Interviewer: The target is the YcgL domain-containing protein PMI1171 from Proteus mirabilis: MKMICAIYRSTKRDQTYLYIEKKDDFSRIPEELLQSFGEPQFAMLLDLAQRQRLANADIEKVKQALTDQGFYLQVPPPVESMLNAYLDELKNSEKTE

The starting minibinder is: SELDKAADELLDRVQAKVDKMDSPEEAAELILEAAEKIRKRGKPSRKIVLRVLRIIQRQNNRFLLAAKSDEEIEAIEKLFKKAFRRAVRILLQ

Backbone model:
Amino acid sequence: MKMICAIYRSTKRDQTYLYIEKKDDFSRIPEELLQSFGEPQFAMLLDLAQRQRLANADIEKVKQALTDQGFYLQVPPPVESMLNAYLDELKNSEKTE
Amino acid sequence: SELDKAADELLDRVQAKVDKMDSPEEAAELILEAAEKIRKRGKPSRKIVLRVLRIIQRQNNRFLLAAKSDEEIEAIEKLFKKAFRRAVRILLQ
Repeated sequence: MKMICAIYRSTKRDQTYLYIEKKDDFSRIPEELLQSFGEPQFAMLLDLAQRQRLANADIEKVKQALTDQGFYLQVPPPVESMLNAYLDELKNSEKTE
Repeated sequence: SELDKAADELLDRVQAKVDKMDSPEEAAELILEAAEKIRKRGKPSRKIVLRVLRIIQRQNNRFLLAAKSDEEIEAIEKLFKKAFRRAVRILLQ
């Protein structure tokens, strides 16, 4: 069983991707989301049925969102939060050294 | 500041080049080389540090989107996590 989705890159939000059911069909995407997403740049088609996992996304949540609402919005984790978490690790590591 | 301006100009070129690279390892190495060059000129601002890390995150996501197997995903995740941590150590000492 195939589950093909089309993936688009955001022009306004770095590292933000929109998964939709059918290439070029944005009819199920909320207007506010498209406005904040900017002009979508087509990235690729992806067969979700051939994957057990996705990077930075729970594949079952992606499949469910496509079924329930027709799209899935993938946002990156905030880089500043990742930096702060690692700096905290370094402080703890220096204490144990 | 002059340091931030020089860093931004370097990072503009680095981002354009790494976006075209097919090798995640080479992309990570080029970003880390840029981090070294930036740090050699002085301690970068937090803005510049975050920009380097965003370039790393951008490459991580680009290669992961194209990955075709769980093994490839794992290898890419490990590579860019290491690059992220290394870049922080270079830029902040």

Designer: Every structure and binding effect discussed here is computed, not measured.

Interviewer: The first trial is N60Y, in the binder's helix 3, where Asn60 has no lasting contact with the target. Does predicted binding get worse or better?

Designer: Most likely neither, so the starting design remains the baseline. Tyr60 only grazes the target's Asn56, apparently finding little surface for its ring.

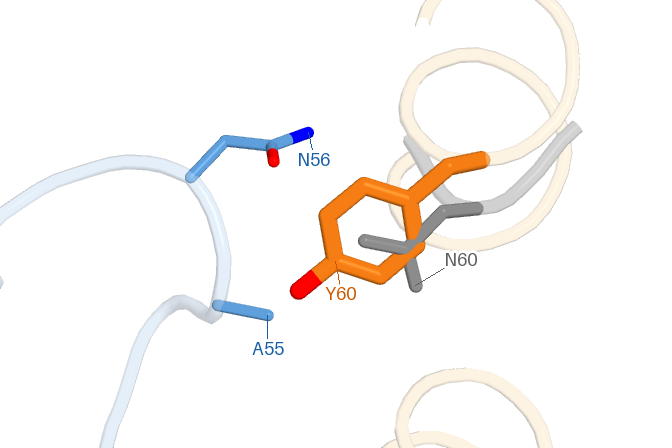
N60Y near target Ala55 and Asn56, with the old side chain gray, the new one orange and target residues blue. Only one of the repeated predictions is pictured each time, with dashes for its possible hydrogen bonds; the description keeps to bonds found in a majority of the models.

Interviewer: In the same helix, Gln57 hydrogen-bonds to the backbone of target Pro77 and rests against Val79. Does Q57T leave modelled binding intact?

Designer: Yes, and it is predicted to improve it, so this becomes the baseline. Thr57 hydrogen-bonds to target Gln15 and fits against Pro77 and Val79, while the backbone of binder Arg54 also gains a bond to Gln15. Threonine's hydroxyl and methyl probably suit this partly polar, partly hydrophobic spot.

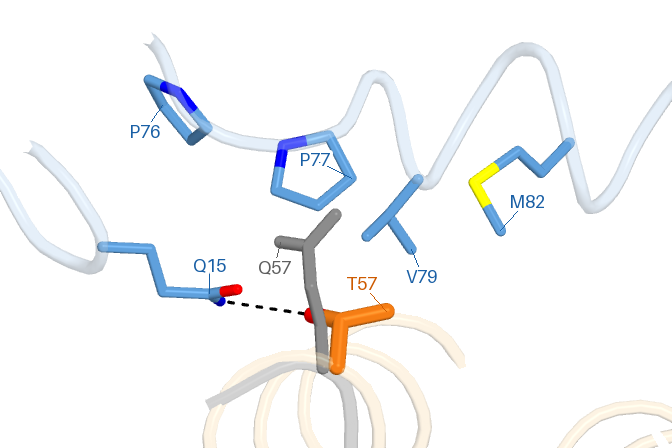
Q57T with target Gln15, Pro77, Val79 and Met82.

Interviewer: T57S removes the methyl from that threonine, which touches target Gln15, Pro77 and Val79. Is it an improvement?

Designer: No, a predicted regression. Ser57 only brushes those residues, and binder Arg54 and Arg58 lose their backbone hydrogen bonds to Gln15. The methyl may both fill space and orient the hydroxyl.

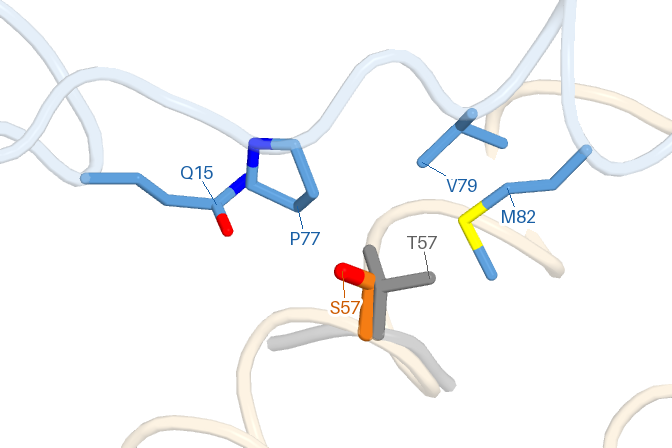
T57S with target Gln15, Pro77, Val79 and Met82.

Interviewer: T57L puts a larger, nonpolar side chain among the same neighbours. Is it predicted to bind less well than the baseline?

Designer: Yes, weaker binding is predicted, and Thr57 stays. Leu57 covers target Pro77 and Val79 and reaches Met82, but its side chain cannot hydrogen-bond to Gln15. Binder Asn61 also switches from target Gln15 to Gln74. The extra hydrophobic contact seems not to repay the loss at Gln15.

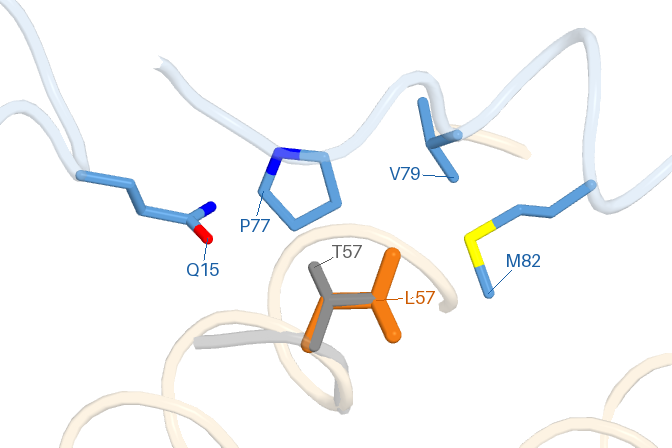
T57L with target Gln15, Pro77, Val79 and Met82.

Interviewer: In helix 4, binder Arg85 lies against target Tyr86 and forms a salt bridge with Glu89. With R85K, would the binder be expected to hold on more firmly?

Designer: No, about as firmly as before in the prediction, so the baseline stands. Lys85 keeps the Tyr86 contact without the salt bridge, suggesting that this charge pair adds little.

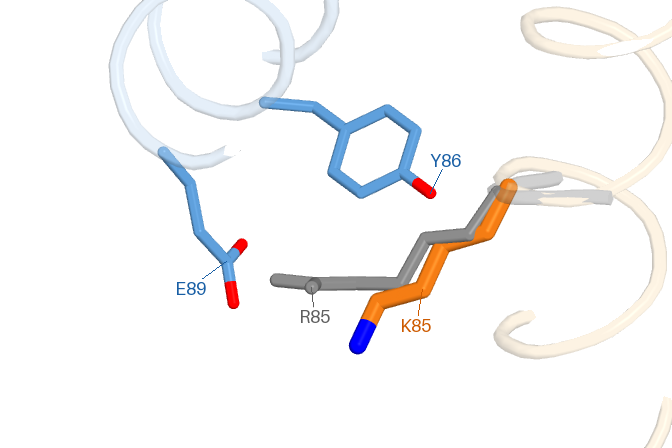
R85K with target Tyr86 and Glu89.

Interviewer: Binder Leu53, in helix 3, nestles against target Val79 and Leu83. Which better describes L53F as predicted, a stronger binder than the baseline or a weaker one?

Designer: A weaker one, as modelled. Phe53 keeps Leu83 but loses Val79. Binder Phe84 and Val88 come off Leu83 and gain target Tyr86 and Leu90 respectively, while Thr57 picks up target Met82. The bulky ring probably disturbs a closely fitted hydrophobic cluster.

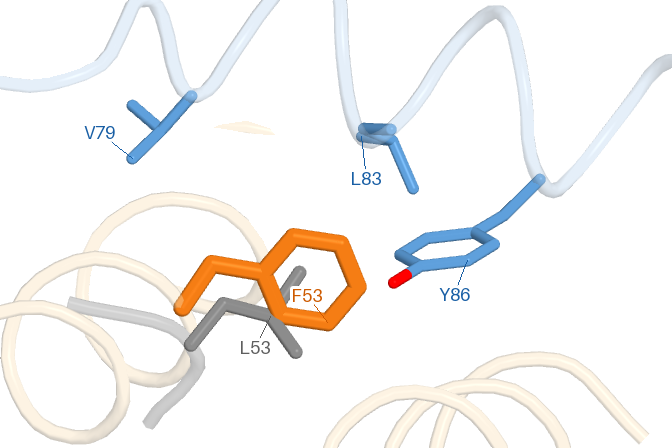
L53F with target Val79, Leu83 and Tyr86.

Interviewer: Next is N61T/R85K/V88A. Asn61, in helix 3, hydrogen-bonds to target Gln15 and Asn56. In helix 4, Arg85 touches target Tyr86 and Glu89, and Val88 touches Leu83 and Tyr86. Does predicted binding get worse or better?

Designer: Most likely neither, so the set is not adopted. Thr61 keeps the Asn56 bond and trades Gln15 for contact with target Tyr17. Lys85 and Ala88 retain only Tyr86, and binder Phe84 gains target Val79. Gains and losses may cancel, or each may be small.

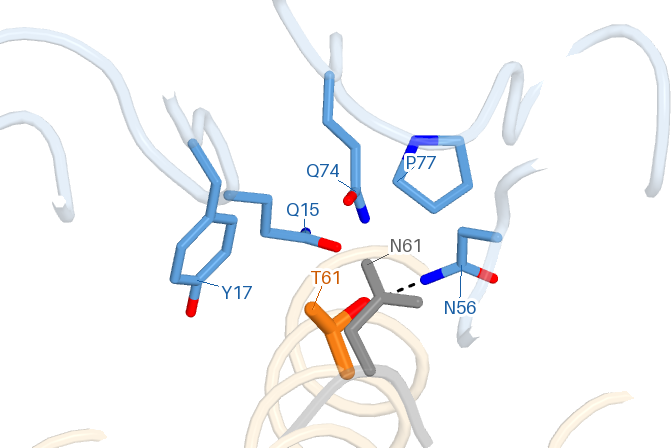
N61T with target Gln15, Tyr17 and Asn56.

Interviewer: Binder Asn60 grazes target Asn56 in the baseline. In helix 4, Phe84 sits against target Met82 and Leu83, and Arg89 skims Tyr86. Does N60S/F84Y/R89W leave computed binding intact?

Designer: No, it greatly impairs predicted binding. Ser60 and Trp89 make no consistent target contact. Tyr84 keeps the ring's contacts and adds hydrogen bonds to the backbone of target Val79 and Leu83. These contacts don't explain so large a drop, and this trial cannot assign it to one substitution.

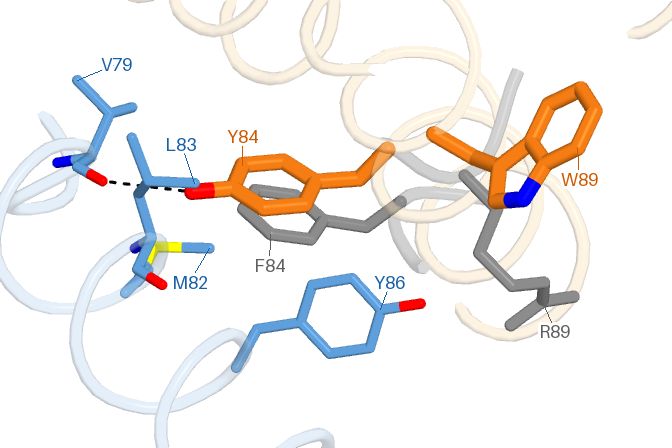
F84Y and R89W with target Val79, Met82, Leu83 and Tyr86.

Interviewer: Binder Arg54, in helix 3, leans on target Val79 and hydrogen-bonds to Gln15 through its own backbone. Does R54L represent an improvement?

Designer: No, a computed regression. Leu54 still meets Val79, and binder Thr57 gains target Met82, but the backbone bonds from positions 54 and 58 to Gln15 disappear. Leucine has the same backbone groups as arginine, so the effect is presumably indirect, perhaps a shift in how the helix sits.

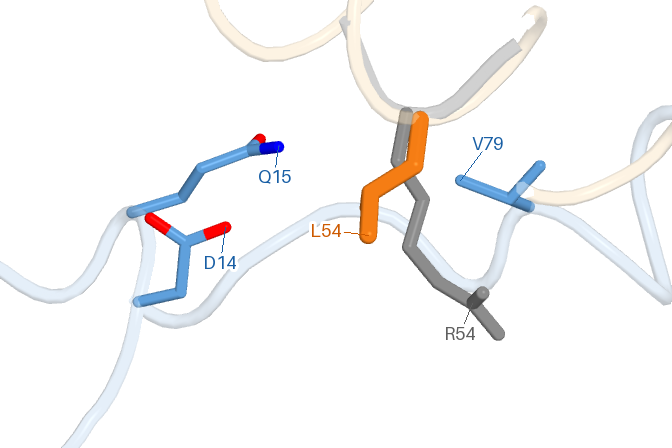
R54L with target Asp14, Gln15 and Val79.

Interviewer: Now F84Y comes alone, adding a hydroxyl to the ring that touches target Met82 and Leu83. Is weaker binding predicted?

Designer: Yes, weaker binding is expected, though the drop is smaller than with N60S/F84Y/R89W. Tyr84 hydrogen-bonds to the backbone of target Val79 and Leu83 and keeps Met82, but loses its hydrophobic contact with Leu83. Taking a hydroxyl out of water may cost more here than its new bonds return.

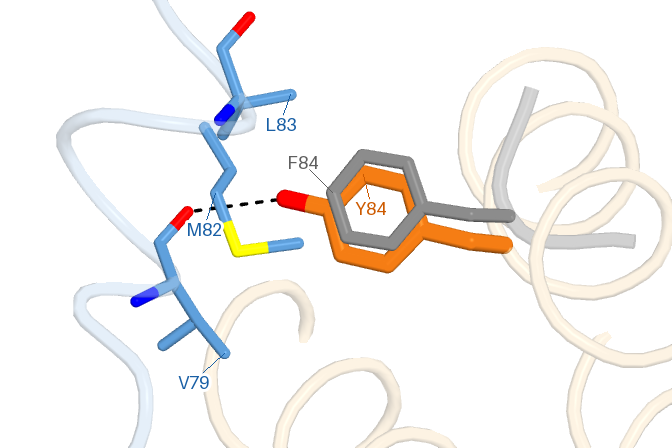
F84Y with target Val79, Met82 and Leu83.

Interviewer: Binder Asp70, in helix 4, makes only glancing contact with target Gln52 and Arg53. Would D70Q be expected to give a firmer hold?

Designer: No, the modelled hold is about as firm as before. Gln70 settles against Gln52, probably too peripheral a contact to matter. The baseline still carries only Q57T.

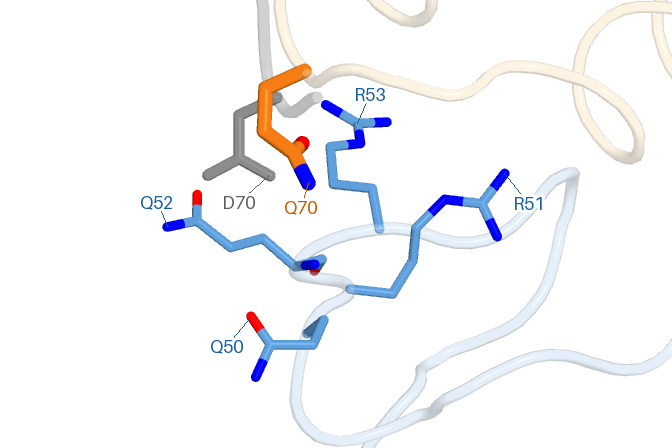
D70Q with target Arg51, Gln52 and Arg53.

Interviewer: Then comes N61T/I73M/R85K. Ile73, in helix 4, touches target Arg53 and Ala55. As before, Asn61 bonds to target Gln15 and Asn56, and Arg85 meets Tyr86 and Glu89. Is this modelled as a stronger binder or a weaker one?

Designer: A stronger binder, by prediction, and all three substitutions enter the baseline. Thr61 contacts target Tyr17 and bonds to Asn56, Met73 lies along Arg53 and Leu54, and Lys85 keeps Tyr86. Flexible methionine may fit that target loop better. However, I73M is not isolated: the earlier set containing N61T/R85K also had V88A, which could have masked a benefit.

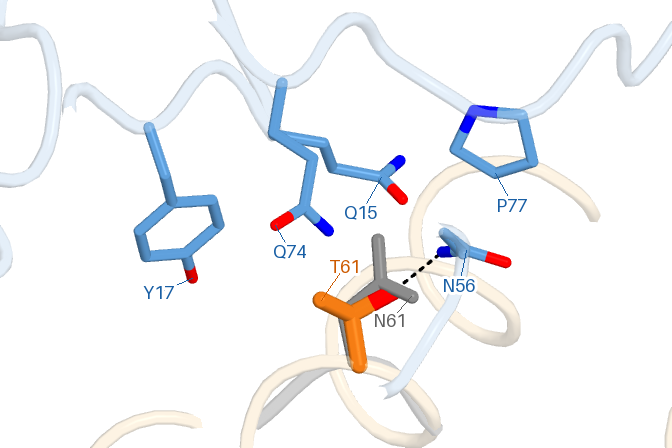
N61T with target Gln15, Tyr17, Asn56 and Gln74.

Interviewer: E9K reverses a charge in helix 1, where binder Glu9 has no stable target contact. Does predicted binding get worse or better?

Designer: Most likely neither, and Glu9 stays. Lys9 finds no partner on the target either, presumably being too distant for its charge to matter.

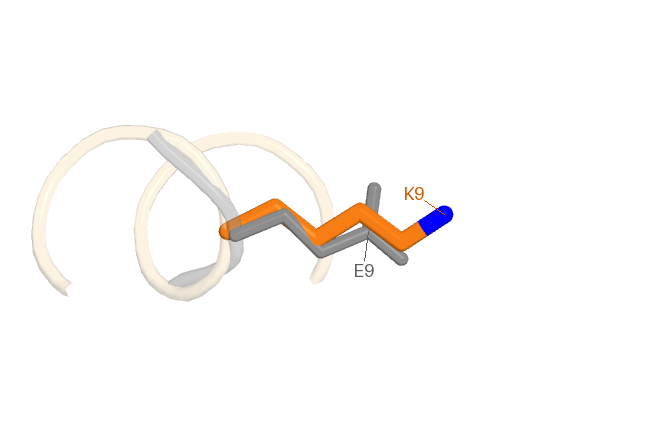
E9K, with no target residue near enough to draw.

Interviewer: Binder Arg54 contacts target Gln15 and Val79, Met73 contacts Arg53 and Leu54, and Phe84 contacts Met82 and Leu83. Does R54P/M73K/F84S leave modelled binding intact?

Designer: No, predicted binding is severely impaired. No reliable arrangement of the complex emerges, so new contacts can't be described. Proline could distort helix 3, lysine could repel target Arg53, and serine gives up a large hydrophobic surface, but their effects can't be separated.

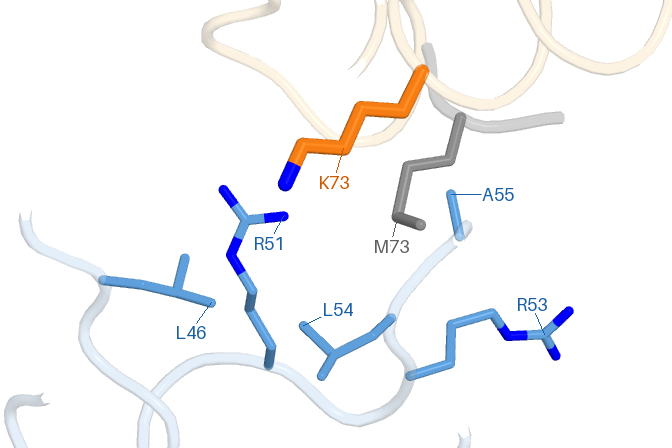
M73K with target Arg51, Arg53, Leu54 and Ala55.

Interviewer: Binder Ala66, at the end of helix 3, makes no persistent target contact. Is A66Q an improvement?

Designer: No, computed binding is neither better nor worse, and the baseline is unchanged. Gln66 doesn't engage the target either, so its added length seems to offer nothing.

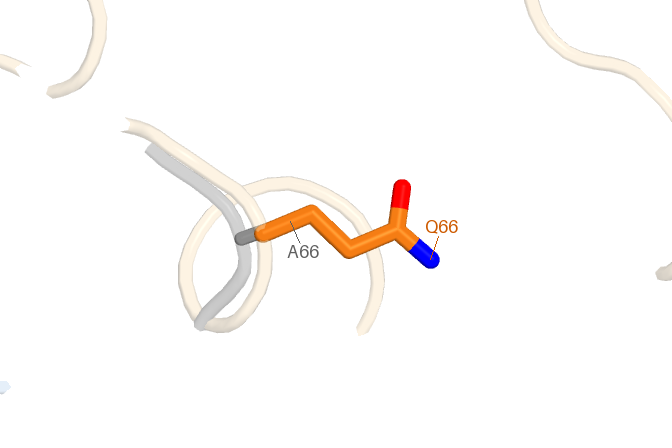
A66Q, with no target residue near enough to draw.

Interviewer: Binder Leu64, also in helix 3, presses against target Ala55. Is L64A expected to bind less well than the baseline?

Designer: No, better binding is predicted, and the substitution is kept. Ala64 only skims target Arg51 and Ala55, so its contacts don't explain the gain. Possibly a smaller side chain lets the neighbouring residues settle against that loop.

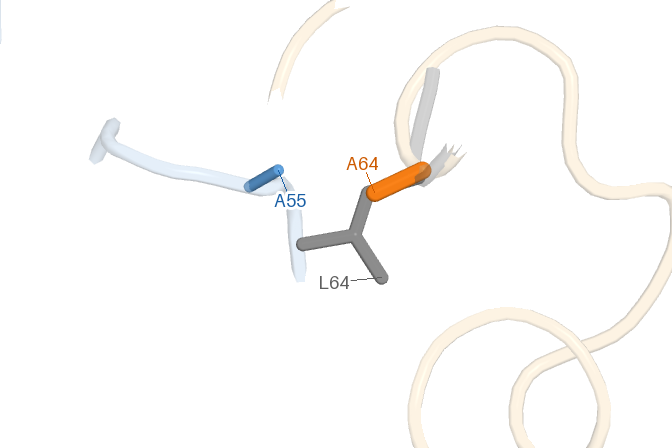
L64A with target Ala55.

Interviewer: Which design comes out best overall?

Designer: The one carrying Q57T/N61T/L64A/I73M/R85K, predicted to bind far better than the start, with a confidently modelled interface. Its sequence is: SELDKAADELLDRVQAKVDKMDSPEEAAELILEAAEKIRKRGKPSRKIVLRVLRIITRQNTRFALAAKSDEEMEAIEKLFKKAFKRAVRILLQ

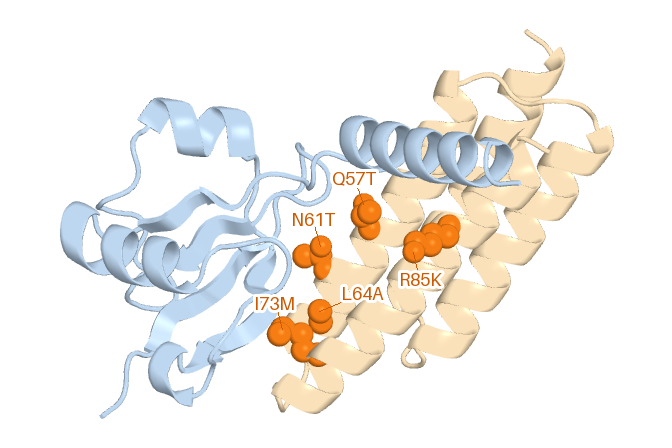
The whole final complex, with the target pale blue, the binder pale orange and side chains that differ from the start as orange spheres.

Interviewer: What does this target want from a binder?

Designer: The predictions favor closely fitted hydrophobic side chains against the target helix bearing Val79, Met82, Leu83, Tyr86 and Leu87. Binder Leu50, Leu53, Phe84, Val88 and Leu92 supply them, while Arg46 adds a salt bridge to target Glu80 and a hydrogen bond to Asn84. Either lysine or arginine serves at position 85.

They also favor hydrogen bonds to target Gln15, from threonine at 57 and the backbones of Arg54 and Arg58, with Arg58 pairing with target Asp14. Nearby, binder Thr61 meets target Tyr17, and Leu65 covers Ile7, Tyr17 and Met44.

Along the target's loop from Arg51 to Ala55, the favored design has a small alanine at 64, methionine at 73, Glu77 paired with target Arg53, and backbone bonds from positions 65 and 67 to Arg51. Thr61 and Met73 are supported only as part of a set, and positions never varied only by their modelled contacts.

The predictions argue against phenylalanine at 53, leucine at 54, serine or leucine at 57, and tyrosine at 84, and strongly against N60S/F84Y/R89W and R54P/M73K/F84S. The single substitutions tried at 9, 60, 66 and 70 make little difference.